# Fitting a nanobody to a histidine triad protein

An asparagine sits in a loop just past the end of a helix, with an amide side chain that can both give and accept hydrogen bonds. It belongs to our target, a histidine triad nucleotide-binding protein from Spirochaetaceae.

Target sequence: MSIFEKILRKEIPANIIYEDDYAIAFPDIAPQAPIHILVVPKHPAKNFSDTAQWSPEARAGYMQSINQVIAQLNLTDGYRLVFNTGEDGGQTVDYLHLHILAGKAMSWPPFPL

Starting nanobody (VHH): QVQLQESGGGLVQAGGSLRLSCAASRSIDNVLVSNWYRQPPGMQRELVATINRSGSTKYADSVKGRFTISRDRARNTVYLQMNSLKPEDTGVYYCNALYDEDDGYTLRLYWGQGTQVTVSS

Modelled complex:
Amino acid sequence: MSIFEKILRKEIPANIIYEDDYAIAFPDIAPQAPIHILVVPKHPAKNFSDTAQWSPEARAGYMQSINQVIAQLNLTDGYRLVFNTGEDGGQTVDYLHLHILAGKAMSWPPFPL
Amino acid sequence: QVQLQESGGGLVQAGGSLRLSCAASRSIDNVLVSNWYRQPPGMQRELVATINRSGSTKYADSVKGRFTISRDRARNTVYLQMNSLKPEDTGVYYCNALYDEDDGYTLRLYWGQGTQVTVSS
């Protein structure tokens, strides 16, 4: 059971800033930007590709949850949305989660050279 | 710890105005975003208005042109000016604020206790 599943089950605490039927959102404990929020779906998936097996309602619900978090954060200066997948993608937790990064200028390419 | 205290709610006739205040027990200079939500009777809480650190504002479509969010940094207070009130604006209004804590590692969301707004026809 991943740490995110424990947070969803309320077995460990998080500073939840958003919750609906499809997702919870909370700050990353090791932030990489002034705003670093994780959006974790309630419908299970290991990575983004697994969402292909979700119902259309579950996919639409999660997308709507992401948009609501963005609205609540009022990210008018811009933001970056990141799903990490696999080792090369930097995935370290085997439960789907979106990183919302904001509050600073972010370079391109999106990785150190 | 931060405490947020809402005030300014009450009973008002349709077409009237109210100004809600959200007073913070700590400086709002470290607030990244402040929000107003409302919870209509028997419904889920919904986002009404937001103001970020740079002063940019956004509003729910249902309140655009009628409600204004603002803040007074000297008084550590965020306001919601509500004009042209309708019965559908009835509900409990909550403020929250996302603080960048002094430790440099923690964002914390604080909620107020809520204030009732009732708009009679």
């Amino acid at each position: 059971m991943s740490i995110f599943e424990k947070i969803l089950r309320k077995e460990i605490p998080a500073n939840i800033i958003y919750e609906d039927d499809y997702a919870i959102a909370f700050p990353d404990i090791a932030p990489q930007a002034p705003i670093h929020i994780l959006v974790v779906p309630k419908h299970p998936a290991k990575n983004f590709s697994d969402t292909a097996q979700w119902s259309p309602e579950a996919r639409a619900g999660y997308m709507q949850s992401i948009n609501q978090v963005i609205a609540q954060l009022n990210l008018t200066d811009g933001y970056r949305l990141v799903f990490n997948t696999g080792e090369d993608g930097g995935q370290t937790v085997d439960y789907l989660h979106l990183h919302i990064l904001a509050g600073k200028a972010m370079s391109w390419p999106p990785f150190p050279l | 710890q931060v405490q947020l205290q809402e005030s300014g709610g009450g009973l008002v006739q349709a077409g009237g105005s109210l100004r809600l205040s959200c007073a913070a027990s700590r400086s709002i200079d470290n607030v990244l975003v402040s929000n107003w939500y409302r919870q209509p009777p028997g419904m889920q809480r919904e986002l009404v208005a937001t103001i970020n650190r740079s002063g940019s504002t956004k509003y729910a479509d249902s309140v655009k042109g009628r409600f204004t969010i603002s803040r007074d940094r000297a008084r550590n207070t965020v306001y919601l000016q509500m004009n042209s009130l309708k019965p559908e604006d009835t509900g409990v209004y909550y403020c929250n604020a996302l603080y960048d804590e002094d430790d440099g590692y923690t964002l914390r969301l604080y909620w107020g206790q809520g204030t009732q707004v009732t708009v009679s026809s």

Numbering runs sequentially along each chain, not by an antibody scheme, making that target asparagine N74. All structures here are predicted, and every verdict on binding is computed from their interfaces rather than measured.

Each variant is compared with its parent, the best design so far. Replacements are always in the binder, mostly in its loops CDR1, CDR2 and CDR3. The first parent is the starting nanobody, which has no reliably modelled position on the target.

## V33A

What does trimming a CDR1 valine to alanine do? V33A ranks worse. It removes two methyl groups, but neither design docks convincingly, so no lost contact can be identified.

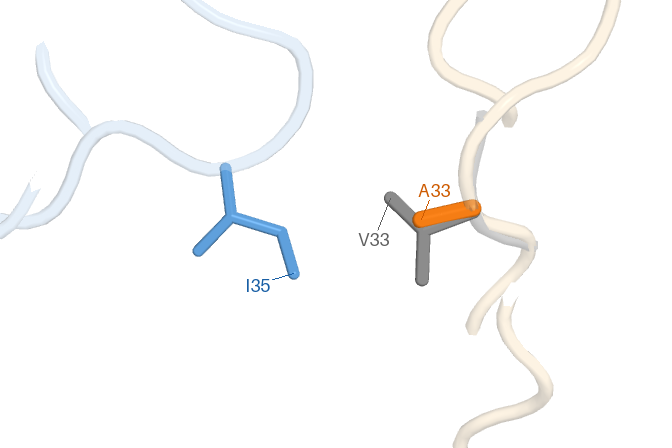
V33A near target I35, with the old side chain gray, the new one orange and target residues blue. Dashes in these pictures mark polar contacts in a single prediction; the text goes by what most predictions agree on, which may be fewer bonds.

## S54R and L107G

How does S54R in CDR2 fare with L107G in CDR3? The pair is computed to be unfavorable. A positive charge arrives and a hydrophobic side chain disappears, and the uncertain pose cannot separate their effects.

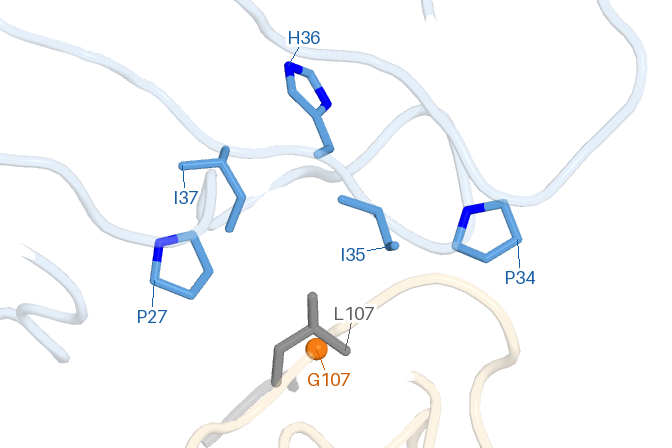
L107G with target P27, P34, I35, H36 and I37.

## K58E

What about reversing a charge in CDR2? K58E is predicted to bind more weakly. Neither the lysine nor the glutamate has a dependable partner to explain why.

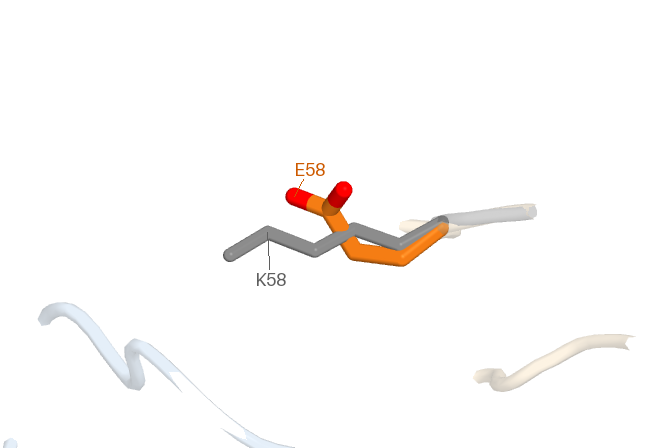
K58E, with no target residue near enough to draw.

## N35Q and L109I

Suppose N35Q lengthens a CDR1 amide while L109I reshapes a CDR3 leucine? This variant ranks worse. Both replacements keep their chemical class, and the placement stays unresolved.

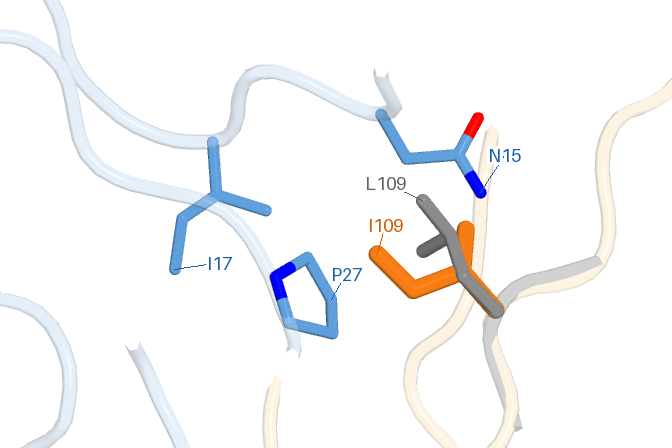
L109I with target N15, I17 and P27.

## T50Y

Does an aromatic ring suit this CDR2 position? T50Y is expected to be a weaker binder. Tyrosine keeps a hydroxyl and adds much bulk, yet no trustworthy interface emerges.

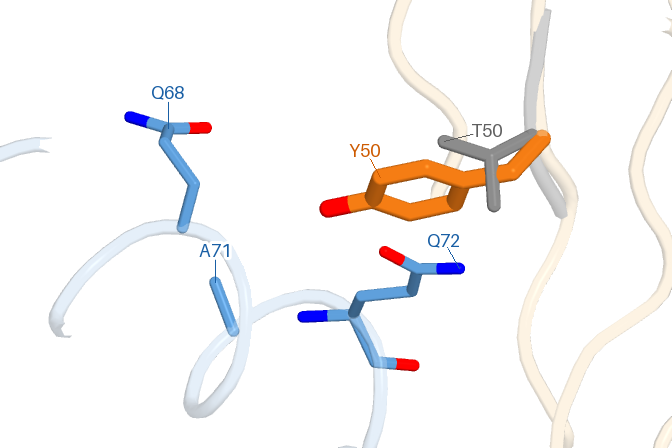
T50Y with target Q68, A71 and Q72.

## S56W and L107F

What if S56W and L107F add rings to CDR2 and CDR3? The combination is computed to be unfavorable. It offers more surface to bury, but the model finds no definite place for it.

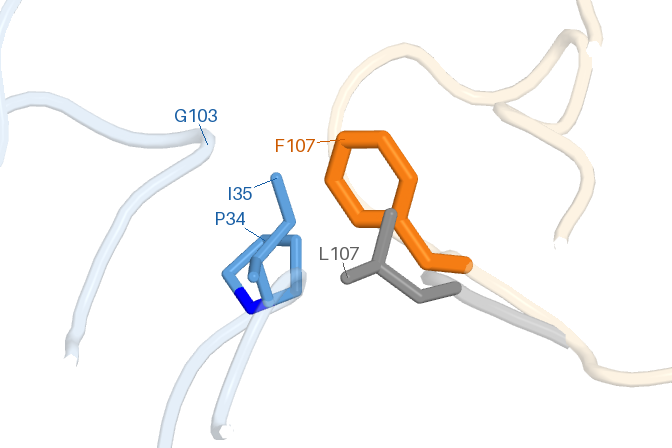
L107F with the target's P34, I35 and G103.

## L98P and L107I

How does CDR3 respond to L98P with L107I? The variant ranks worse. Proline restricts the backbone and isoleucine branches close to it, though no credible contacts show whether either matters.

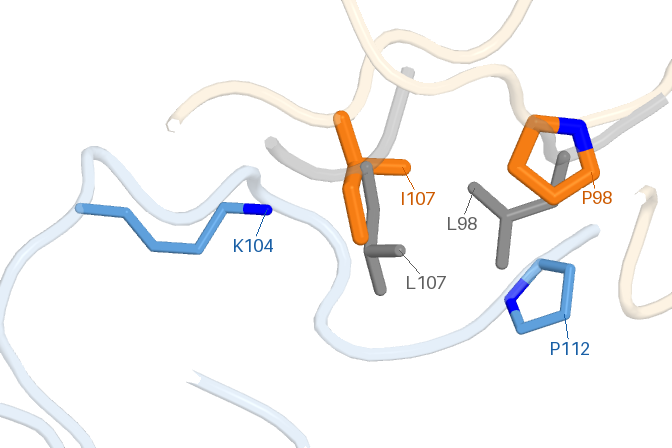
L98P and L107I with target K104 and P112.

## L109I

What does L109I do without N35Q? It is predicted to bind more weakly. Docking remains uncertain, but the two side chains are isomers, which suggests that shape matters here.

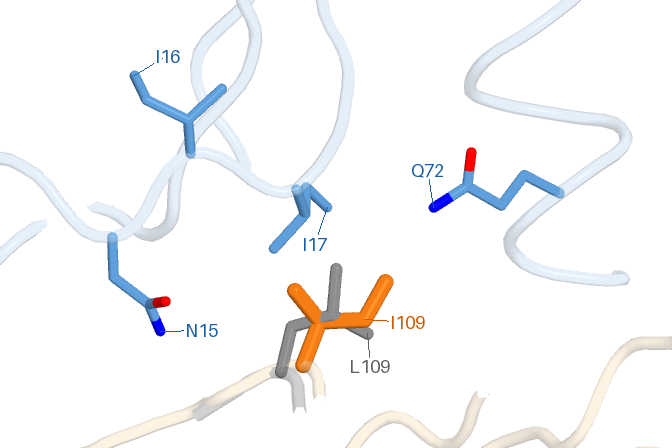
L109I with target N15, I16, I17 and Q72.

## L109Q

How about a polar side chain at the same position? L109Q ranks worse, again without a clear pose. Leucine outranks both alternatives, perhaps because it combines a particular shape with hydrophobicity.

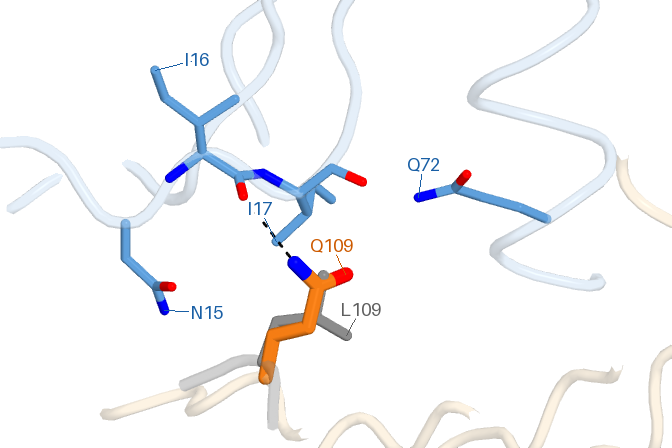
L109Q with target N15, I16, I17 and Q72.

## V33T and N52K

What follows from V33T in CDR1 and N52K in CDR2? A weaker binder is expected. One swaps a methyl for a hydroxyl and the other adds charge, with no firm contacts to apportion the effect.

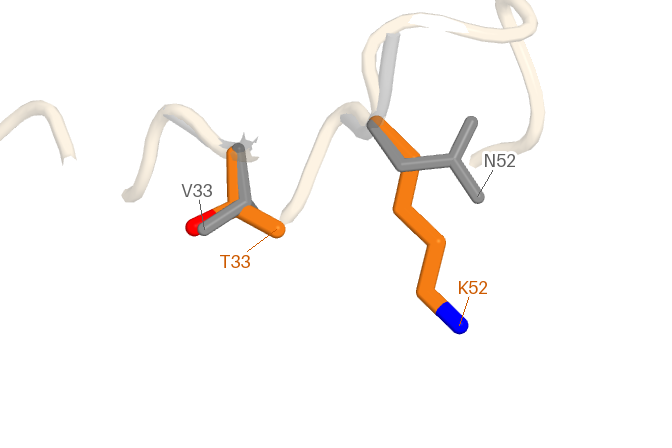
V33T and N52K, with no target residue within drawing range.

## L107Y and R108K

And L107Y with R108K, neighbors in CDR3? Together they are computed to be unfavorable. A ring is added and the positive charge kept, but the complex is still poorly defined. The parent remains the starting sequence.

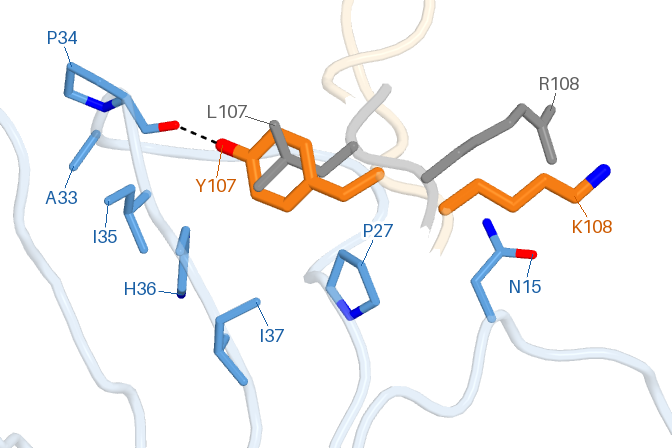
L107Y and R108K with target N15, P27 and the stretch from A33 to I37.

## T57P

What does proline do in CDR2? T57P is predicted to bind more tightly and becomes the parent. The nanobody now has a credible pose, in which P57 only grazes target N74. So light a contact hardly explains the gain; proline may instead steady the loop by limiting its backbone motion.

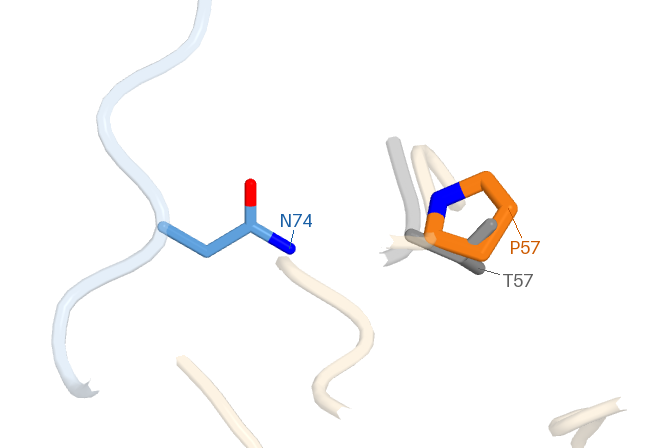
T57P beside target N74.

## L32I

What happens when a methyl group shifts in CDR1? L32I ranks far worse. The parent's L32 rests against target I35, whereas the variant loses its dependable pose altogether. Isoleucine is similarly hydrophobic, so a poorer steric fit is a plausible cause.

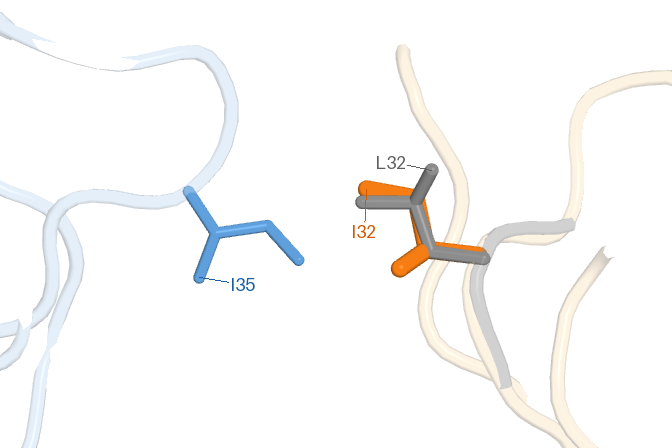
L32I beside target I35.

## V33W and L107I

How do V33W in CDR1 and L107I in CDR3 fare together? They are expected to make a much weaker binder. In the parent, V33 lies against target L73, while L107 meets target P27 and forms a backbone hydrogen bond to target N15. The variant has no reliable pose. Tryptophan could crowd the first contact, or isoleucine disturb the others.

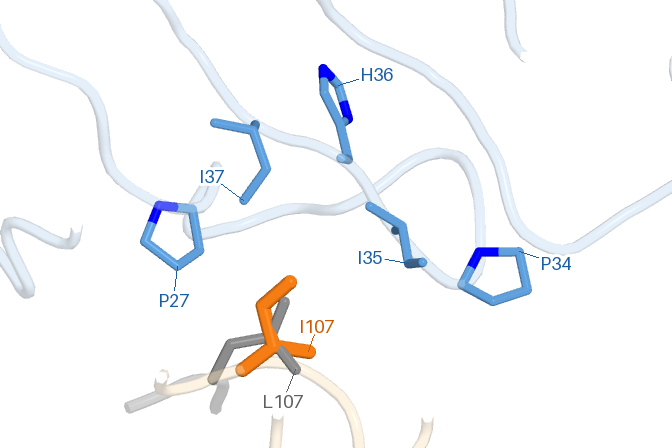
L107I with target P27, P34, I35, H36 and I37.

## N35E and T106D

What if N35E and T106D bring acids to CDR1 and CDR3? The pair is computed to be strongly unfavorable. The parent's N35 and T106 only brush target Q72 and N15, respectively, yet the docking becomes uncertain. Carboxylates are costly to strip of water, and these neutral neighbors may offer too little in return.

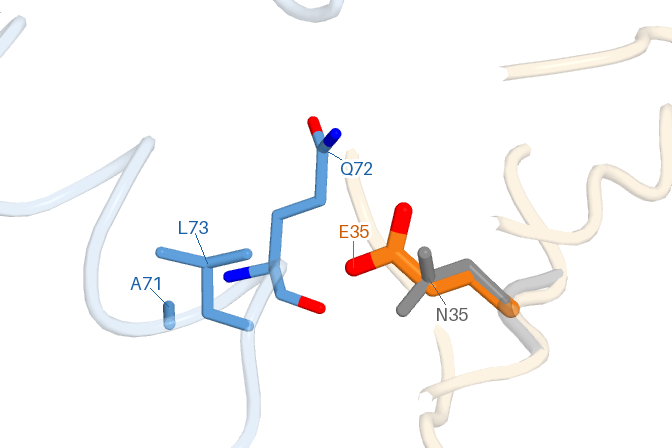
N35E with target A71, Q72 and L73.

## L107V

What does shortening this CDR3 leucine do alone? L107V is predicted to bind far more weakly. No convincing pose remains to support the contact with target P27 or the backbone bond to target N15. Smaller, aromatic and isomeric substitutes have all ranked lower, suggesting a need for leucine's shape, although only valine is tested alone.

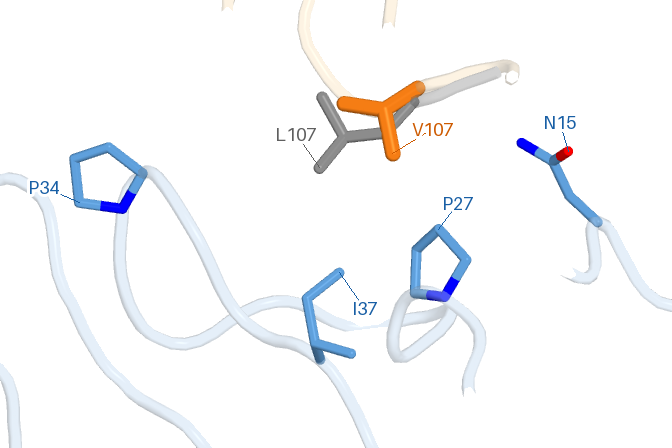
L107V with target N15, P27, P34 and I37.

## L32V and S54R

What comes of pairing L32V in CDR1 with S54R in CDR2? The variant ranks better and becomes the parent, retaining T57P. V32 keeps the contact with target I35, perhaps because it is small enough to fit where isoleucine does not. S54 had no consistent partner, but R54 lies against target D77 and forms a salt bridge with it.

That charge pairing is an appealing explanation, but neither replacement is isolated. S54R also appeared in a lower-ranking variant, with L107G and without T57P, so context may matter.

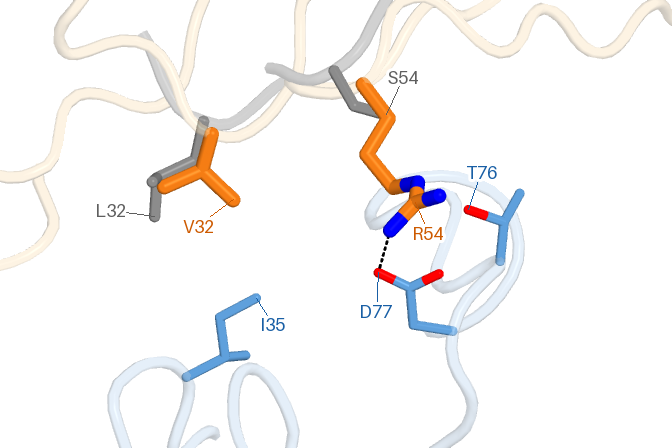
L32V and S54R with target I35, T76 and D77.

## D103G and Y105G

What if D103G and Y105G strip two side chains from CDR3? The variant is predicted to bind far more tightly, and both replacements are kept. Position 103 has no lasting target contact before or after. Y105 leaned on target P31, while G105 just skims target P31 and P34. Nearby, binder L107 gains a contact with target I35.

Glycine permits backbone angles that other residues resist, so the loop may settle closer to the hydrophobic strands. Losing a charge or a bulky ring could also help, and the credit cannot be divided.

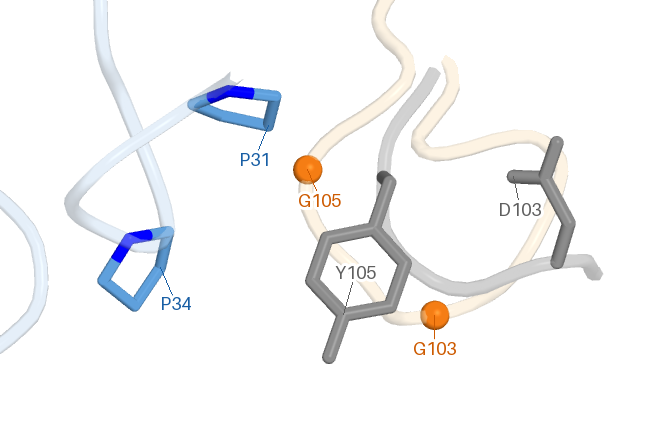
D103G and Y105G with target P31 and P34.

## The resulting nanobody

The best design carries L32V, S54R, T57P, D103G and Y105G. It ranks far better than the start, and its interface is predicted with confidence.

Final sequence: QVQLQESGGGLVQAGGSLRLSCAASRSIDNVVVSNWYRQPPGMQRELVATINRRGSPKYADSVKGRFTISRDRARNTVYLQMNSLKPEDTGVYYCNALYDEDGGGTLRLYWGQGTQVTVSS

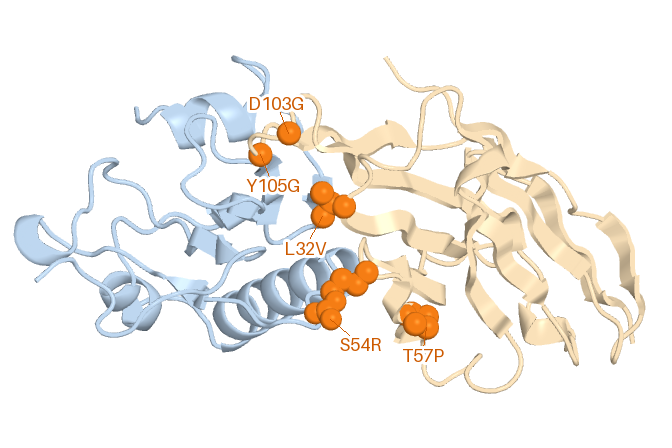
The final complex, target pale blue and binder pale orange, with side chains that differ from the start as orange spheres.

## What this target wants

The predictions favor aliphatic side chains against the target's strands and helix. Binder V32 meets target I35, L107 covers P27 and I35, and L109 rests on I17. On the helix, binder V33 meets L73 and framework L47 meets A71.

Around target N74, the models favor hydrogen-bonding partners. Binder N52 bonds to its backbone and to target T76, S56 makes a backbone hydrogen bond with it, and T50, N52 and K58 lie against it. Binder N35 bonds to the backbone of target Q72, which also bonds to framework Y37. A positive side chain at binder position 54 complements target D77.

Loop shape appears to matter too: the predictions favor proline at binder position 57 and the glycine pair at 103 and 105. They disfavor isoleucine at 32, alanine at 33, tyrosine at 50, glutamate at 58, acids at 35 and 106 together, and the substitutes tried for L107 and L109. Many of those comparisons involve paired replacements or uncertain poses, so the sharpest warnings come from L32I and L107V, where a single conservative change is enough to undo the modelled pose.